Reshaping a nanobody against D,D-heptose 1,7-bisphosphate phosphatase

The starting design is a 126-residue nanobody that sits with all three CDR loops against D,D-heptose 1,7-bisphosphate phosphatase from Gammaproteobacteria. All structures and binding effects here are computed predictions, and none is an experimental finding.

Target sequence: MAMETPPVILLDRDGVLNEDRTDYVKSLAEWVWLPGVREALARLHGAGVRVGVLTNQSCVNKGILAPETLEAIHGRMREEAAAAGGRIDAVFHCPHVDANRCDCRKPLPGLIRQAAVHFGRDPGEMPFVGDAARDLEAAAAAGAPPVLVRTGKGGATEAGALPAGTVVHDDLAAFVAALLGPAREEAAC

Starting nanobody: DVQLVESGGGLVQAGGSLRVSCAASGRPLWNYIIGWFRQAPGKEREFVAAIIWAVAKTYYADSVKGRFTISRDSAKNTVYLQMNSLKPEDTAVYYCAAVRWGGLLEGFTEDEYDYWGQGTQVTVSS

Backbone model:
């Protein structure tokens, strides 16, 4: 039988998993999960889909956030996903500003390429879910399937030009439902 | 890699309906876009419709919107093109084509698709 689901899904952090902040997420207290995300991660884990998180975090090189504080935030993120029955298998971040001229800051595809090496998968096997034009551009540049969610900046992003083949969903849970079918309505009560 | 076989072509009167099928094999289809193109005699091959397998998202050329429906059957690894309200100008060889979901650069043009079937003839008489 043919596999009907991706083996790996890549996710932007801010605006997809957690509330986006114009002043950055600088502490554990500033992390706020978006509704339905942890349940969606649990569904992905239950279906055997591995998850990588790809995030631009220029606040690190701007000196706003210590690298060890970012690591602590990501550690708590992974713990809270696990507590909900999900799993985040890996996290990749870019700490750079534009002046650093790196290859990993989205819209460049370097984070997707790092994930491809880590998971041992071709980028075309790893849809990338984001909320901003730079996420979709990174996906297109790497050959990864582009997915836009309307959370975070996604409504504004949808109003612009999207790469060919971009699919759009209201949030991560809606995309997961399109992949796996509607969430099973267990007997309430 | 991906093998595509079209079927279901034939002769139909204007205003009639016909369904063509594209059976796919060789690889799992979840990360493919399966599309239909058509080529009338003396003309370039043109886009008709496409579906992203994983999420069943569909796209249509303006000339067929409202008349044609693309769909998929996961159990049979088959894509269908239901063609209603057929016109003589729909007469063409209809080709099934496939490309990776992340593989489109500019749009649904024939030079972006990697795998092609041999085609099935649809003839619409007036």
């Amino acid at each position: 039988m043919a596999m009907e689901t991706p083996p790996v899904i890549l996710l932007d952090r801010d605006g997809v998993l957690n509330e986006d902040r114009t002043d950055y997420v600088k502490s554990l207290a500033e992390w706020v999960w978006l509704p339905g995300v942890r349940e969606a991660l649990a569904r992905l884990h239950g279906a055997g889909v591995r998850v990588g998180v790809l995030t631009n975090q220029s606040c690190v090189n701007k000196g706003i956030l210590a690298p060890e504080t970012l690591e602590a935030i990501h550690g708590r993120m992974r713990e809270e996903a696990a507590a909900a029955g999900g799993r985040i298998d890996a996290v990749f971040h870019c700490p750079h500003v534009d002046a650093n001229r790196c290859d990993c800051r989205k819209p460049l595809p370097g984070l997707i390429r790092q994930a491809a090496v880590h998971f041992g998968r071709d980028p075309g096997e790893m849809p990338f879910v984001g909320d901003a034009a730079r996420d979709l551009e990174a996906a297109a540049a790497a050959g990864a399937p582009p997915v836009l969610v309307r959370t975070g900046k996604g409504g504004a992003t949808e109003a612009g030009a999207l790469p060919a083949g971009t699919v759009v969903h209201d949030d991560l849970a809606a995309f997961v439902a399109a992949l796996l079918g509607p969430a099973r309505e267990e007997a309430a009560c | 890699d991906v093998q595509l076989v079209e079927s279901g072509g034939g002769l139909v009167q204007a205003g009639g309906s016909l369904r063509v099928s594209c059976a796919a094999s060789g690889r799992p289809l979840w990360n493919y876009i399966i599309g239909w193109f058509r080529q009338a005699p003396g003309k370039e091959r043109e886009f008709v419709a496409a579906i992203i397998w994983a999420v069943a998202k569909t796209y249509y050329a303006d000339s067929v919107k409202g008349r044609f429906t693309i769909s998929r059957d996961s159990a049979k690894n088959t894509v269908y093109l239901q063609m209603n309200s057929l016109k003589p100008e729909d007469t063409a060889v209809y080709y099934c084509a496939a490309v990776r979901w992340g593989g489109l650069l500019e749009g649904f043009t024939e030079d972006e698709y990697d795998y092609w079937g041999q085609g099935t003839q649809v003839t619409v008489s007036s």

Numbering runs sequentially along each chain, without an antibody scheme. In CDR1, P28 touches the target's A2, W30 lies across its E4 to P7, E125 and P127, and N31 hydrogen-bonds to its G124 backbone. In CDR2, W53 hydrogen-bonds to the target's E4, V55 meets its helical F175, A178 and L179, and K57 rests on its V167. In CDR3, R100 forms a salt bridge with the target's D122, W101 covers its P145, V147 and V167 while hydrogen-bonding to its G165 backbone, and L104 touches its A164.

Each candidate carries substitutions in the template, the best nanobody so far, and is compared with it.

What does R100→I do in CDR3? It is predicted to be strongly deleterious. Arginine pairs with the target's D122, whereas isoleucine is short and uncharged, and the candidate has no reliable binding pose. Losing the charge pair is a likely contributor. The template stays.

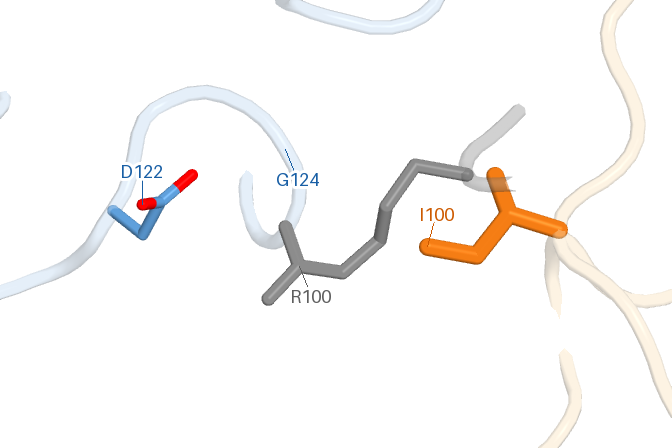
R100→I near the target's D122 and G124, with the old side chain gray, the new one orange and target residues blue. Throughout, dashed lines are the polar contacts of just the one model drawn; the text follows the consensus of the predictions, so the two can differ.

How does G102→P fare in the same loop? It is predicted to be neutral. Glycine only grazes the target's G143 to P146, while proline rests against P145, P146 and G165, and the nanobody's W101 also settles onto G165. However, its N31 hydrogen bond and L104 contact disappear. The gains and losses may cancel, and glycine is retained.

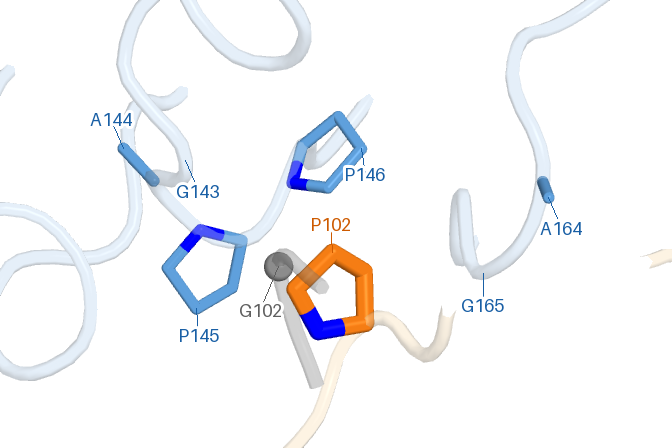
G102→P beside the target's G143 to P146, A164 and G165.

What happens with W30→L + G102→W? The pair is expected to reduce affinity sharply, and no dependable pose emerges. Leucine offers less surface than the tryptophan covering the target's N-terminal loop, while the new tryptophan adds bulk where glycine hardly reached the target. Either could be responsible, and neither is kept.

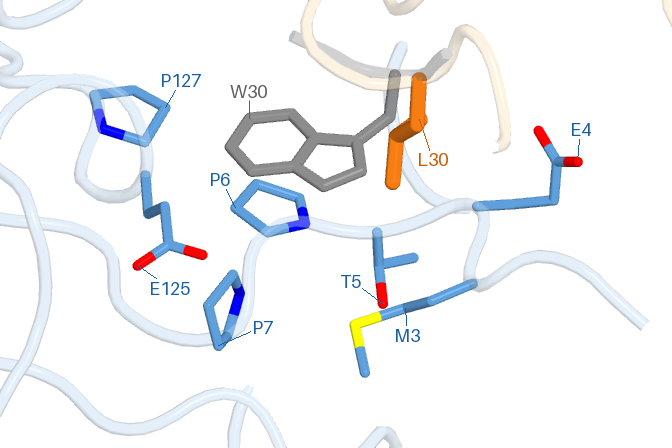
W30→L, laid onto the template's pose, by the target's M3 to P7, E125 and P127.

And W30→T + W101→M? These substitutions are predicted to be highly deleterious, leaving the placement uncertain. Threonine is small for the target's patch around P6 and P7, and methionine lacks the flat ring that covers its P145, V147 and V167. Removing two broad contacts plausibly explains the result, though their shares are unknown. The starting design remains the template.

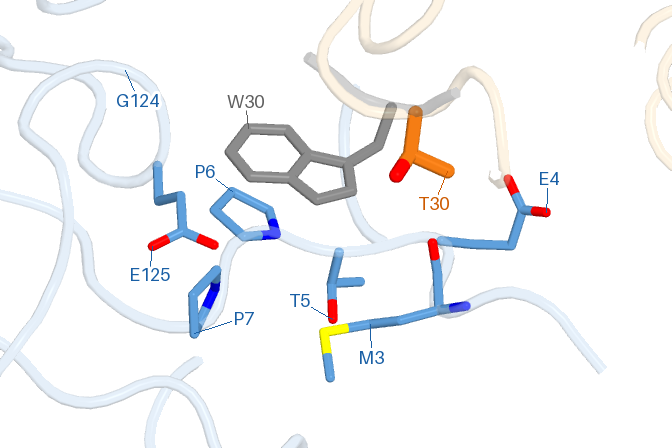
W30→T, superimposed on the template's pose, near the target's M3 to P7, G124 and E125.

What comes of K57→T + V99→I + E106→N, spanning CDR2 and CDR3? Together they are expected to enhance affinity. Threonine touches the target's V167 as lysine did, position 99 makes no consistent contact in either form, and position 106 still only brushes the target's A164. These contacts do not explain the gain, and no single substitution can claim it. All three enter the template.

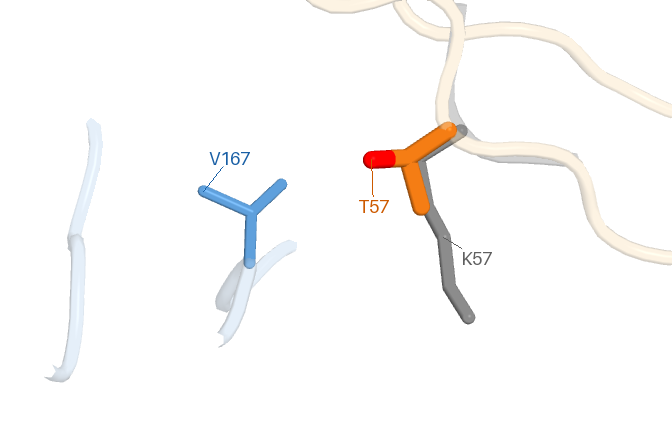
K57→T next to the target's V167.

Where does W30→F + I52→V lead, in CDR1 and CDR2? It is predicted to be beneficial. Phenylalanine keeps the target's T5, P6, P7 and E125, giving up E4 and P127 but adding M3. The nanobody's W101 now reaches P127. Valine sits against the target's V167, which isoleucine only skimmed. Slightly smaller nonpolar side chains may let the surfaces fit more closely, although the two effects cannot be separated. This becomes the template.

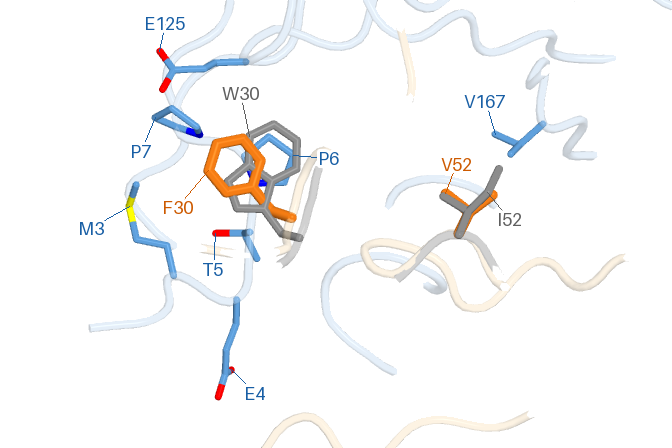
W30→F + I52→V with the target's M3 to P7, E125 and V167.

What about F30→D by itself? A large drop in affinity is expected, with no trustworthy pose. Aspartate replaces a ring lying on the target's methionine and prolines with a small negative group, close to the target's acidic E4 and E125. Lost nonpolar contact and charge repulsion are both reasonable explanations. Phenylalanine stays.

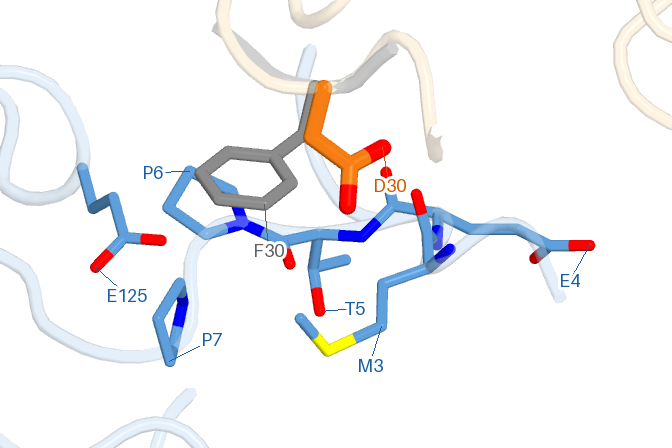
F30→D, placed on the template's pose, among the target's M3 to P7 and E125.

How does the nanobody respond to V55→W + R100→N + W101→V? The combination is predicted to be severely deleterious and yields no settled pose. Tryptophan may crowd the target's V167, F175, A178 and L179, where valine fits. Asparagine cannot form a salt bridge to the target's D122, and valine at 101 offers far less surface than tryptophan. The causes are entangled, and the template is unchanged.

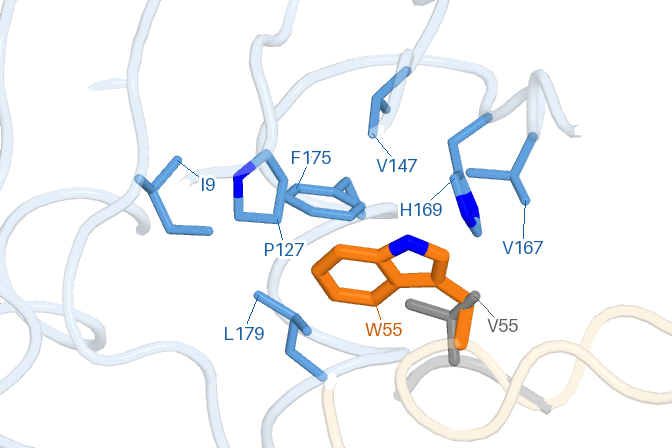
V55→W, laid onto the template's pose, near the target's V147, V167, H169, F175 and L179.

What is the effect of F30→H + A54→W? Affinity is expected to fall steeply, and the candidate cannot be placed with confidence. Histidine keeps a ring by the target's P6 and P7, but a smaller, more polar one. In CDR2, alanine lies at the edge of the target's A178 and L179, where tryptophan may not have room. Both substitutions are dropped.

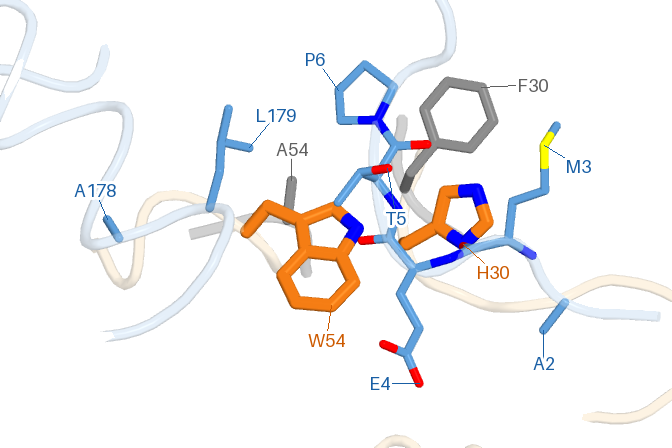
F30→H + A54→W, overlaid on the template's pose, by the target's A2 to P6, A178 and L179.

How does F30→M + R100→T + L105→K compare? It is predicted to be deleterious, though a pose survives. Methionine contacts the target's E4, T5 and P6 but loses M3, P7 and E125. Threonine makes no lasting contact in place of the salt bridge, and the nanobody's N31 hydrogen bond goes too. Position 105 stays just within reach of the target's A164. The thinner interface probably accounts for the decline, and the template holds.

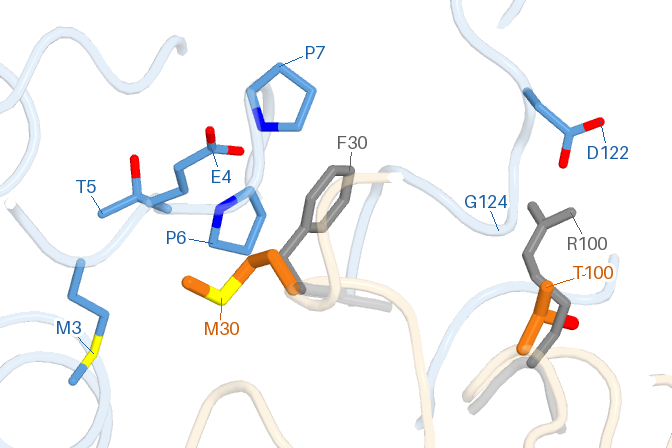
F30→M + R100→T near the target's M3 to P7, D122 and G124.

What follows from F30→E + G102→R + G107→D? The set is predicted to be strongly deleterious, with no convincing pose. Glutamate brings negative charge toward the target's E4 and E125. The two CDR3 glycines, which lie lightly against its G143 to P145 and its A164, become charged residues that could also restrict the loop's shape. Any of these may contribute, and none is adopted.

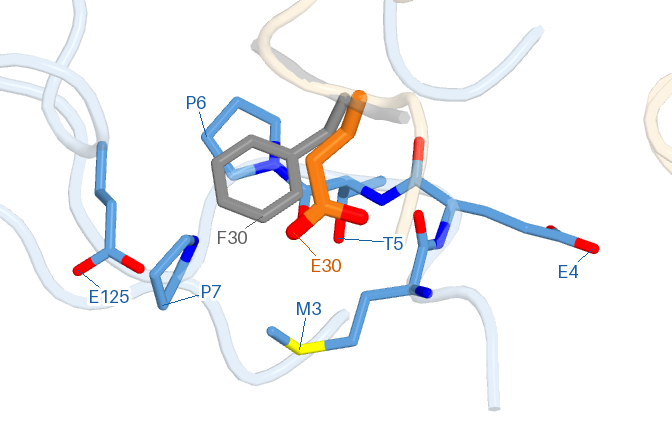
F30→E, set onto the template's pose, beside the target's M3 to P7 and E125.

What does CDR3 make of R100→K + W101→Y + G102→L? This candidate is expected to reduce affinity greatly and has no reliable pose. Lysine keeps the charge and tyrosine stays aromatic, but they may not match arginine's reach to the target's D122 or tryptophan's coverage of its P127, P145, V147 and V167. Leucine also adds bulk next door, so neither conservative swap is judged alone. The template stands.

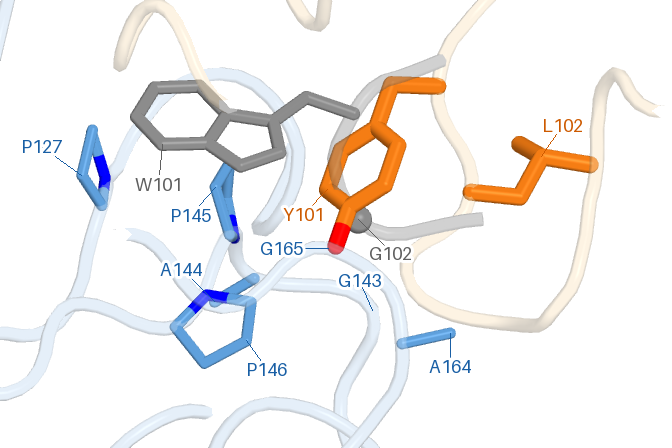
W101→Y + G102→L by the target's P127, G143 to P146, A164 and G165.

What does L105→K do on its own? It is predicted to be beneficial. Leucine and lysine both only graze the target's A164, so the contacts offer no explanation, although lysine generally suits an exposed position better. The result suggests that the earlier decline with F30→M + R100→T + L105→K came from one or both of the other substitutions. K105 joins the template.

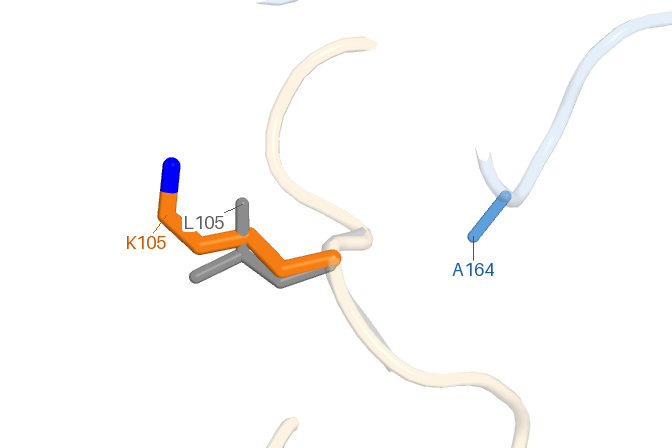
L105→K near the target's A164.

How do V52→N + A54→H play out in CDR2? They are predicted to be very deleterious, and the pose becomes uncertain. Asparagine puts a polar amide where valine meets the target's V167, while histidine adds size and polarity near its A178 and L179. Either could be a poor match for this hydrophobic surface. Neither carries forward.

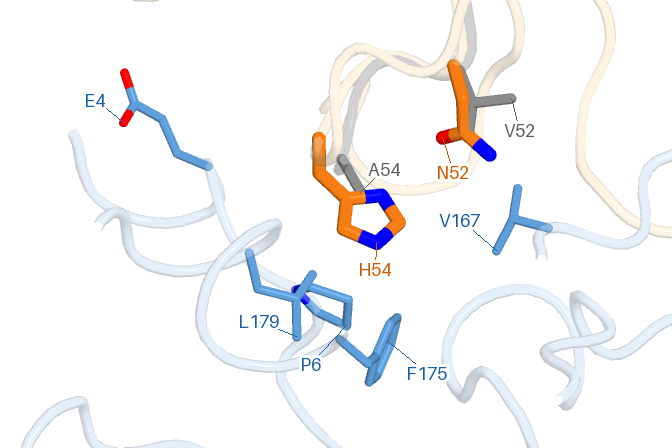
V52→N + A54→H, laid onto the template's pose, with the target's E4, P6, V167, F175 and L179.

And V52→I + L104→W + G107→F? These are expected to reduce affinity. Tryptophan keeps leucine's contact with the target's A164 and adds G165, while phenylalanine only brushes G165. Meanwhile isoleucine returns to skimming the target's V167, and the nanobody's V55 loses that residue as well. The added CDR3 bulk apparently fails to offset a looser CDR2 fit, so the template is retained.

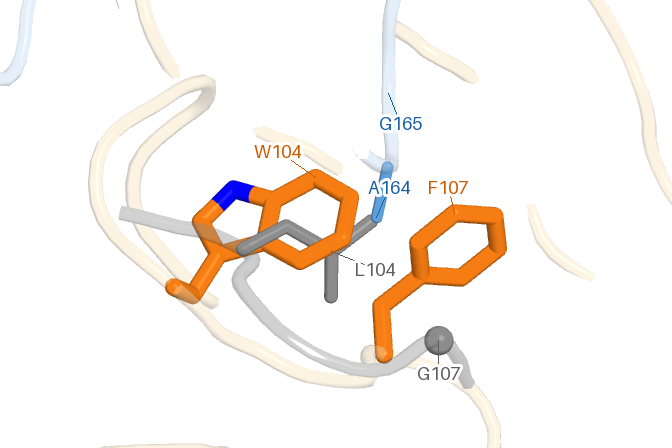
L104→W + G107→F beside the target's A164 and G165.

What results from F30→L + Y59→F + R100→N? A large loss of affinity is predicted, although the candidate still adopts a pose. Leucine covers only the target's E4 to P6. In CDR2, the template's Y59 hydrogen-bonds to the target's T166 backbone, whereas phenylalanine, lacking the hydroxyl, simply rests on G165. Asparagine gives up the salt bridge and hardly reaches the target's G124 and G143, and the nanobody's N31 bond is lost. These losses probably add up, and the template stays.

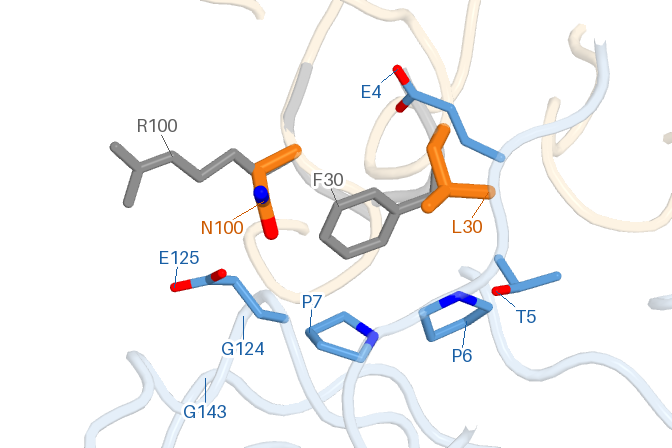
F30→L + R100→N near the target's E4 to P7, G124, E125 and G143.

The best design overall carries W30→F + I52→V + K57→T + V99→I + L105→K + E106→N. It has a confidently modelled interface and is expected to enhance affinity greatly over the start.

Final nanobody: DVQLVESGGGLVQAGGSLRVSCAASGRPLFNYIIGWFRQAPGKEREFVAAIVWAVATTYYADSVKGRFTISRDSAKNTVYLQMNSLKPEDTAVYYCAAIRWGGLKNGFTEDEYDYWGQGTQVTVSS

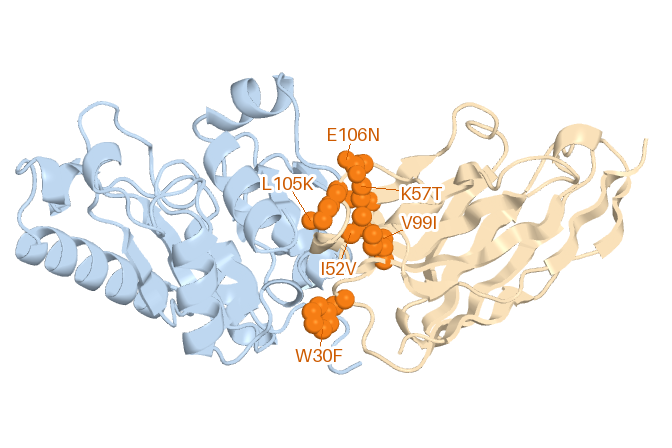
The final complex, with the target pale blue, the nanobody pale orange and side chains that differ from the start as orange spheres.

So what does this target want? The predictions favor a nonpolar aromatic ring at nanobody position 30, over the target's N-terminal prolines, and arginine at 100 to pair with the target's D122. Tryptophan at 101 spans the target's P127, P145, V147 and V167, although it was only ever replaced alongside other residues. In CDR2, the favored arrangement is compact, with V52, V55 and T57 around the target's V167 and V55 also against its F175 helix. The nanobody's N31 and Y59 add hydrogen bonds to the target backbone, and at the rim, L104 rests on the target's A164 while lysine is preferred to leucine at 105.

The predictions argue most directly against aspartate at 30 and isoleucine at 100. With less certainty, since the substitutions came in groups, they also discourage other nonaromatic or polar residues at 30, other replacements for R100 or W101, a polar residue at 52, and large side chains at 54, 55, 102 or 107.